User: The target is a DUF5615 domain-containing protein from Acidithiobacillus, possibly a single domain of it: MQFLVDAQLPPALARWIRAQGYPARHVADIGMASALDPEIWDRAYGDGAIIITKDEDFATLRTIHPDGPTIIWLRTPNCRRQILLDGFARLWPQMLDRLNQGEMLIELRS

The starting design is a 72-residue minibinder: LALPRTATRIVETEIARIKAALASGRPSRRHARDLEDLLRRLQRLLARYRRRLARFEREAARTGRAADSNNQ

Computed backbone of the complex, before any changes:
Amino acid sequence: MQFLVDAQLPPALARWIRAQGYPARHVADIGMASALDPEIWDRAYGDGAIIITKDEDFATLRTIHPDGPTIIWLRTPNCRRQILLDGFARLWPQMLDRLNQGEMLIELRS
Amino acid sequence: LALPRTATRIVETEIARIKAALASGRPSRRHARDLEDLLRRLQRLLARYRRRLARFEREAARTGRAADSNNQ
């Protein structure tokens, strides 16, 4: 289980996930900070990576496309980095449970 | 889904399918409401893809090809 963190989220989130024992990268780590959504999608699918994003567009594409990566869609308000990380950490146990149940689109609200 | 135009076309195709399904009258009221919600979400997605594609093409033209490479 590995993760790819979208450009709108901080690189610190990928580091936090690695501290939990899972492979994780930010799109900037792989030279894709300015890549278009379909490019990020294809890269994640090819790598077997789960996309973590705030962008509704990935969630919608997941709904209509028969193949593709698992999407974690964070529906949190815009907030400072530390508040974002703290909120993500609180949701992490639930997120792992839903991933292990085979959910392909996980919508998370604070 | 490698190319932005391909992704845009997939979304356009799905919008057309949903509109045809709604026009058919076959979906139940609950399913029709779900389809209408999905249609609105897809229309917003299509608008975002079109803006991103247009921005990408402007950047490409500014950096090296003033004539559109989409000179189809």
């Amino acid at each position: 289980m590995q993760f790819l963190v979208d450009a709108q989220l901080p690189p610190a989130l990928a580091r936090w996930i690695r501290a939990q024992g899972y492979p994780a990268r930010h799109v900037a780590d792989i030279g894709m900070a300015s890549a278009l959504d379909p490019e990020i999608w294809d890269r994640a699918y090819g790598d077997g990576a789960i996309i973590i994003t705030k962008d509704e567009d990935f969630a919608t594409l997941r709904t209509i496309h028969p193949d593709g990566p698992t999407i974690i869609w964070l529906r949190t308000p815009n907030c400072r980095r530390q508040i974002l990380l703290d909120g993500f950490a609180r949701l992490w146990p639930q997120m792992l449970d839903r991933l292990n149940q085979g959910e392909m689109l996980i919508e998370l609200r604070s | 889904l490698a190319l932005p135009r391909t992704a845009t076309r997939i979304v356009e195709t799905e919008i057309a399918r949903i509109k045809a399904a709604l026009a058919s009258g076959r979906p139940s009221r609950r399913h029709a409401r779900d389809l209408e919600d999905l249609l609105r979400r897809l229309q917003r997605l299509l608008a975002r893809y079109r803006r991103r594609l247009a921005r990408f093409e402007r950047e490409a033209a500014r950096t090296g090809r003033a004539a559109d490479s989409n000179n189809q």

What is the site like?

Reply: On the target, it spans helical residues D37, P38, E39, W41, D42, E56, D57, T60, L61, T63 and I64, plus loop residues L36, D55 and H65. The starting design has no reliable pose on it. Every structure and binding outcome here comes from prediction, with nothing measured.

User: What does the first trial, binder mutation R48F, do?

Reply: R48, in helix 2, has no assignable contacts yet. The variant scores below the parent sequence, meaning the best design so far. It also lacks a reliable pose, so contacts cannot explain the drop.

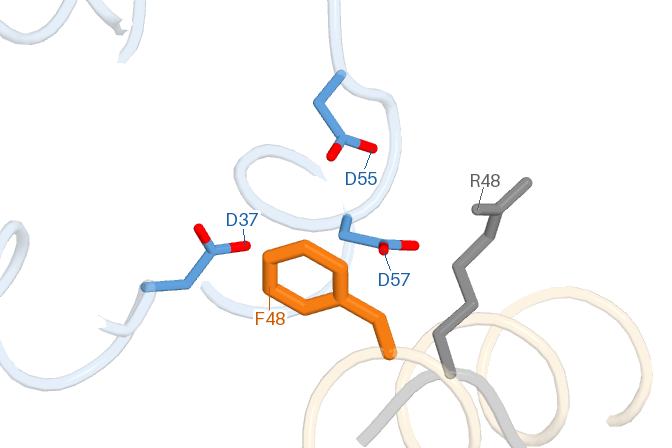
R48F beside target D37, D55 and D57, with the old side chain gray, the new one orange and target residues blue. In every panel, a dashed line is a polar contact in that particular model; the description keeps to bonds found in a majority of the models.

User: And D68S?

Reply: D68 lies late in helix 2, with no known partner. The calculation is essentially indifferent to serine here, the pose stays uncertain, and the parent sequence stands.

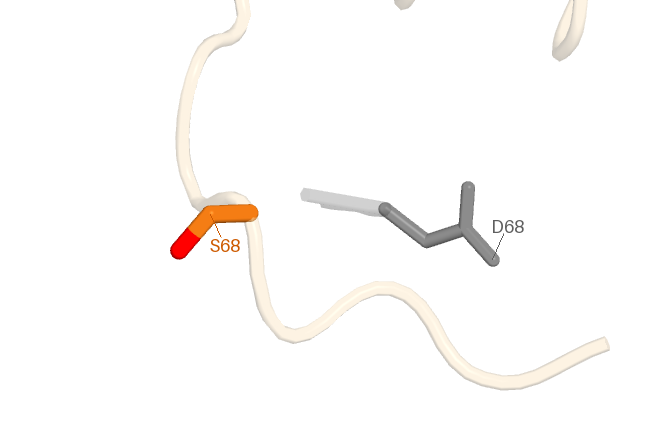
D68S, with the old binder laid onto the new pose and no target residue near enough to draw.

User: What about R41E/L42I?

Reply: Both sit in helix 2, their contacts undefined. The pair is computed to be unfavorable, again without a settled pose. Adding negative charge near an acidic site may hurt, but neither mutation is tested alone.

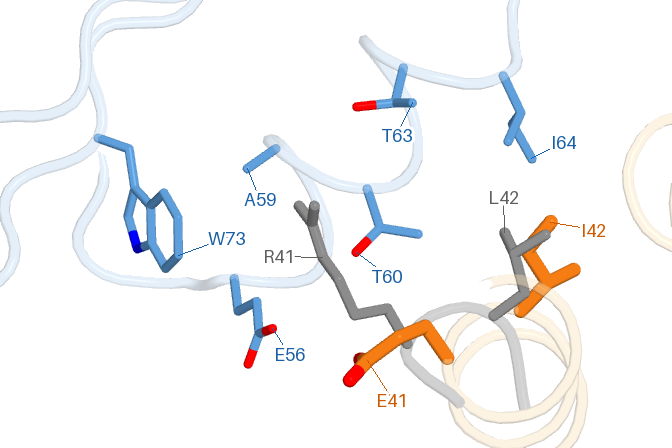
R41E/L42I with target E56, A59, T60, T63, I64 and W73.

User: How does R41N/Y49F fare?

Reply: Y49, like R41, is a helix 2 residue with no established partner. This pair is disfavored by the calculation, and there is no dependable pose to suggest why.

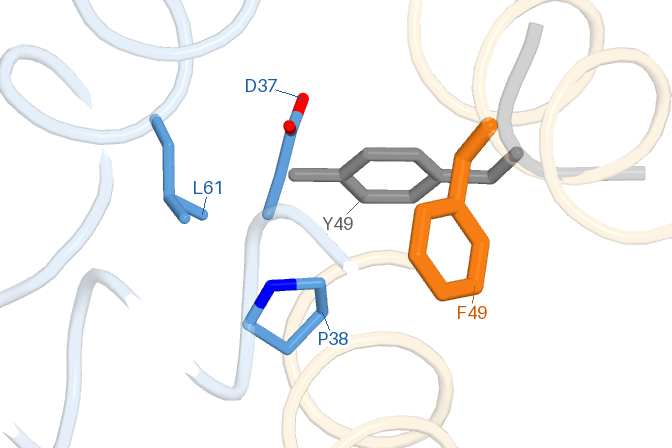
Y49F with target D37, P38 and L61.

User: What happens with R48K?

Reply: The arginine's contacts are still undefined. Lysine is predicted to boost binding, and R48K enters the parent sequence. The binder now has a credible pose, with K48 forming salt bridges to target D37, D55 and D57. Since the charge is unchanged, lysine's compact ammonium group probably fits this aspartate cluster better than arginine's broad guanidinium.

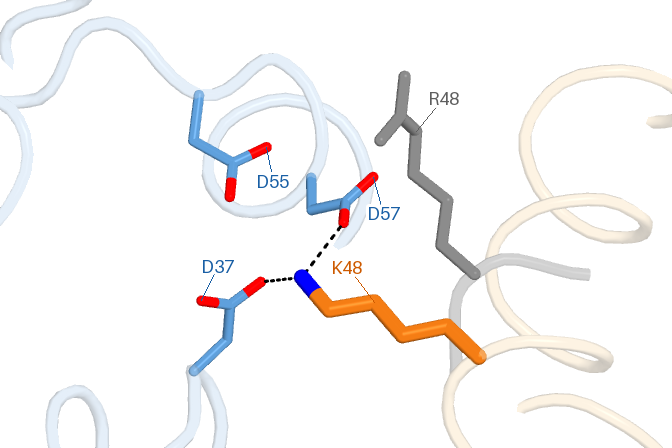
R48K with target D37, D55 and D57.

User: And L45K/R52W?

Reply: In helix 2, L45 rests against target D57 and L61, and R52 against target L36 and P38. The variant scores far below the parent sequence and can no longer be placed reliably. Burying a charge beside target L61 or crowding the surface with tryptophan could each be responsible.

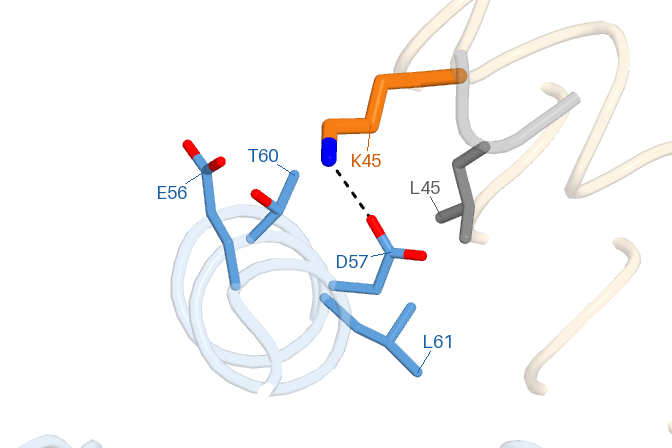
L45K with target E56, D57, T60 and L61.

User: What about A7F/E14A, in helix 1?

Reply: A7 touches target P38, and E14 lies against target I64. The pair is computed to be favorable and is carried forward. F7 reaches target P38, W41, L61 and H65, while A14 keeps the I64 contact. Binder L3 gains target D42 and binder F56 gains target L36, though binder L38 leaves I64. The ring plausibly fills a hydrophobic pocket, and alanine may suit a nonpolar neighbor better than glutamate, but their shares are unresolved.

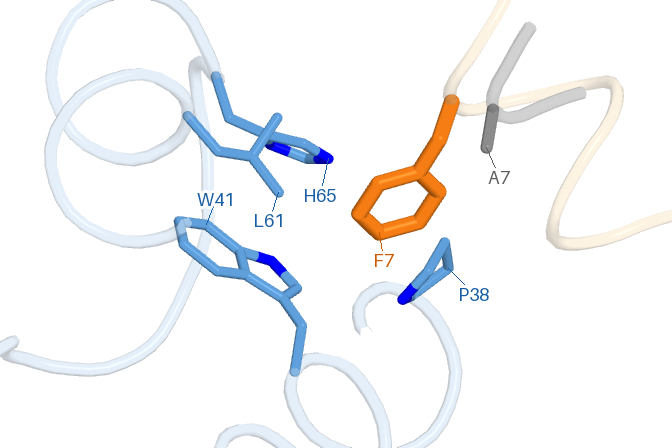
A7F with target P38, W41, L61 and H65.

User: What does F7T/R44S do?

Reply: F7 occupies that pocket, and R44 in helix 2 forms a salt bridge with target E56. The calculation strongly disfavors the pair. T7 retains only target P38, and S44 has no lasting contact. Binder K48 loses target D55, although binder I10 picks up target P66. Lost packing and lost charge pairing probably both matter.

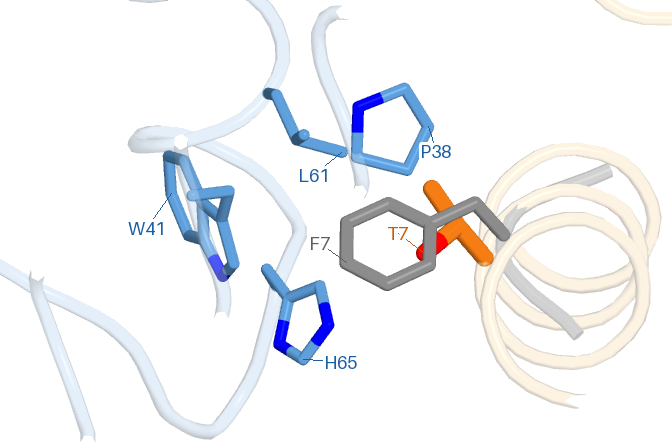
F7T with target P38, W41, L61 and H65.

User: And K48H?

Reply: K48 bridges target D37, D55 and D57. Histidine is predicted to diminish binding. It only grazes D57, probably because it is shorter and mostly uncharged at neutral pH.

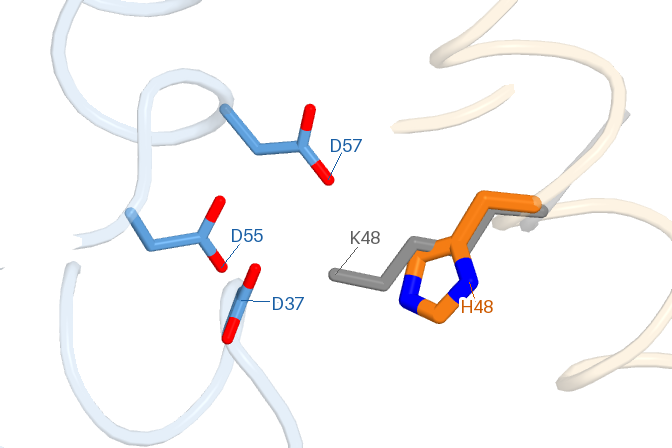
K48H with target D37, D55 and D57.

User: How about L3I/K48Y?

Reply: L3, in helix 1, lies against target P38, E39 and D42, while K48 pairs with the aspartates. This variant is computed to be highly unfavorable. I3 loses target E39, and Y48 finds no stable partner. Binder R44 also parts from target E56, and binder F56 from target L36. Losing lysine's charge seems the likelier cause, though L3I may contribute.

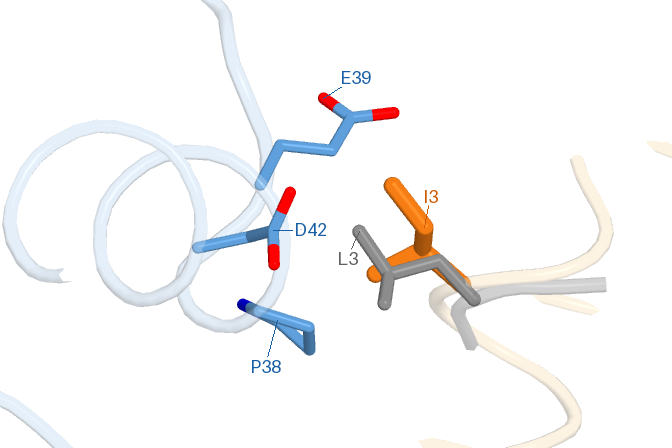
L3I with target P38, E39 and D42.

User: What comes of L42A?

Reply: L42, in helix 2, contacts target T60 and I64. Alanine scores above the parent sequence and is kept. A42 hardly reaches T60, but binder V11 and L38 now meet target I64, and binder R41 trades its salt bridge with target E56 for packing against T60. Removing bulk apparently lets neighboring side chains settle closer.

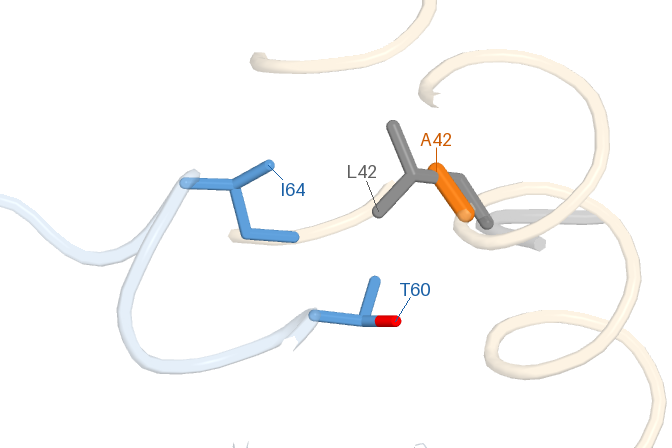
L42A with target T60 and I64.

User: And A14G/N70P?

Reply: A14 touches target I64, while N70, at the end of helix 2, has no persistent contact. Predicted binding is about unchanged, so the parent sequence stays. G14 only brushes I64 and P70 remains unengaged, while binder R41 gains a hydrogen bond to target T60 and binder L45 also meets T60. Small gains and losses may cancel.

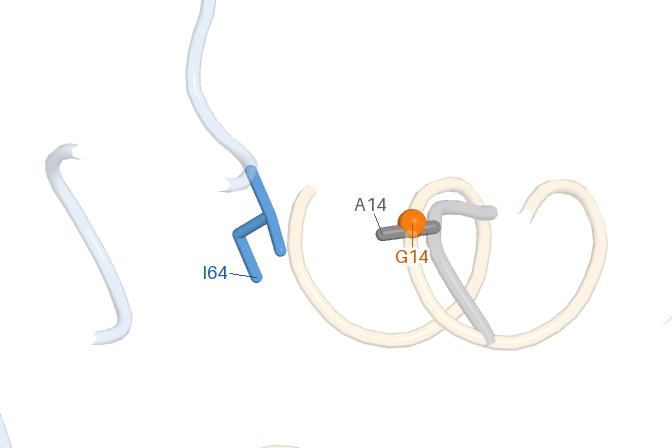
A14G with target I64.

User: What about I10A/K48R?

Reply: I10, in helix 1, leans on target H65, and K48 holds the aspartate cluster. Together the mutations are predicted to diminish binding sharply. A10 scarcely reaches H65, and R48 pairs only with target D57. Binder R52 loses target L36, although binder R41 and L45 gain target E56 and T60, respectively. Arginine again appears a poorer fit, and trimming I10 may add to the cost.

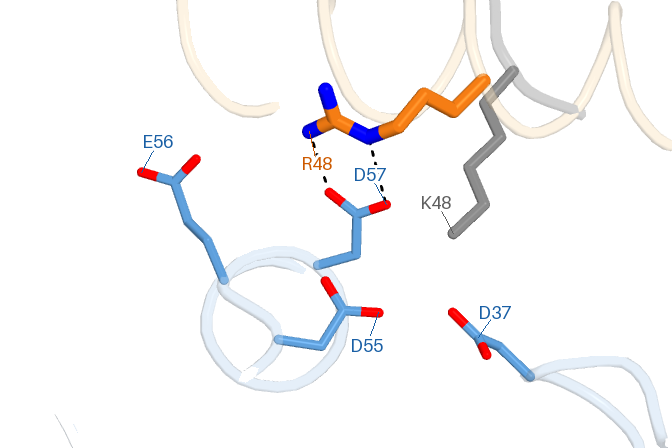
K48R with target D37, D55, E56 and D57.

User: How does F7N/A14L do?

Reply: F7 sits among target P38, W41, L61 and H65, with A14 against target I64. The pair is heavily disfavored by the calculation, and no trustworthy pose remains. Small, polar asparagine probably cannot replace the ring, and leucine might crowd I64.

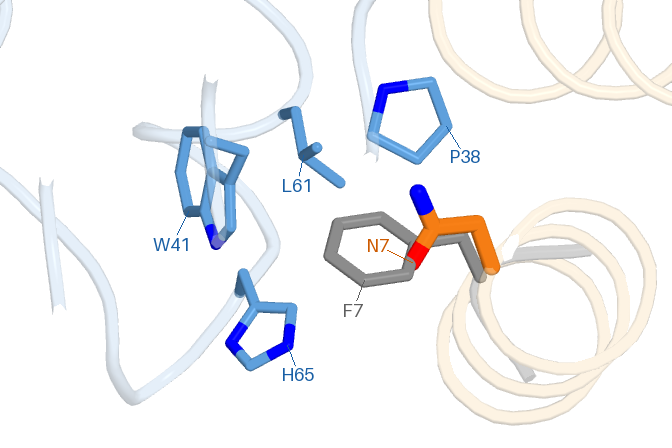
F7N with target P38, W41, L61 and H65.

User: And R52N/F56L?

Reply: Both helix 2 residues lie against target L36. The calculation favors this pair, which joins the parent sequence. N52 keeps the contact, while L56 nearly loses it. Binder Y49 now packs against target D37, and target T60 gains a hydrogen bond from binder R41 and packing from binder L45. Smaller side chains may let the helix seat better, though neither mutation can be credited alone.

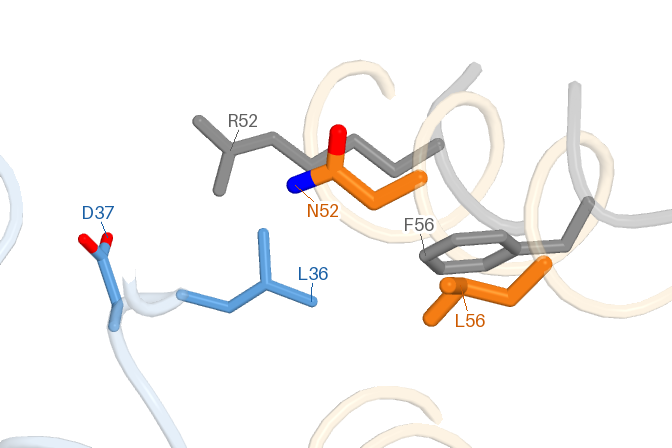
R52N/F56L with target L36 and D37.

User: What does I10R/L56F do?

Reply: I10 contacts target H65, and L56 skims target L36. The variant scores below the parent sequence. R10 packs against H65 and hydrogen-bonds to it, and F56 regains L36, but binder F7 loses H65. Arginine may disturb the ring's pocket, or the restored bulk at binder position 56 may hinder seating.

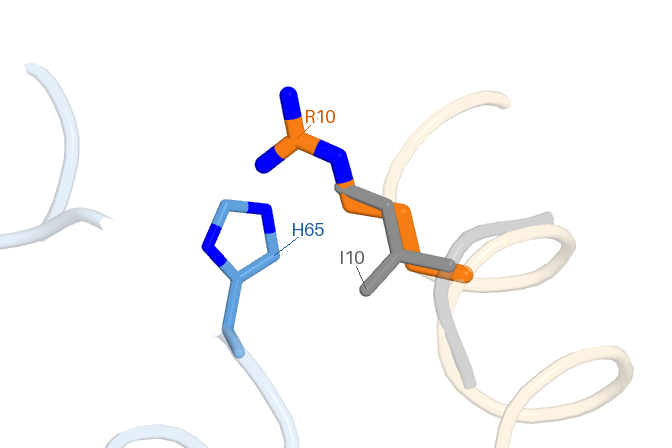
I10R with target H65.

User: Which design ranks highest overall?

Reply: The one carrying A7F/E14A/L42A/R48K/R52N/F56L scores far above the start and has a confidently predicted interface. Its sequence is: LALPRTFTRIVETAIARIKAALASGRPSRRHARDLEDLLRRAQRLLAKYRRNLARLEREAARTGRAADSNNQ

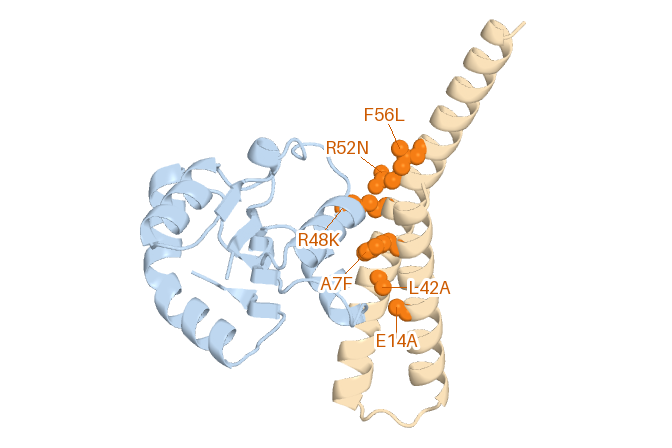
The final complex, with the target pale blue, the binder pale orange and side chains that differ from the start as orange spheres.

User: What does this target want from a binder?

Reply: The predictions favor lysine at binder position 48, facing target D37, D55 and D57. Arginine, histidine and phenylalanine all rank lower there, as does the variant containing tyrosine. They also favor phenylalanine at binder position 7, against target P38, W41, L61 and H65, although that evidence comes from paired mutations.

Around these, nonpolar binder residues supply packing: L3 near target P38, I10 on target H65, L45 on target L61, and V11, A14 and L38 around target I64. Binder R41, R44 and Y49 add polar links to target T60, E56 and D37, respectively. Alanine is favored at binder position 42, as is the smaller N52 and L56 pair near target L36.

The predictions argue against bulk at binder position 42 and, less certainly because other mutations come along, against small polar residues at 7, alanine or arginine at 10, and lysine at 45.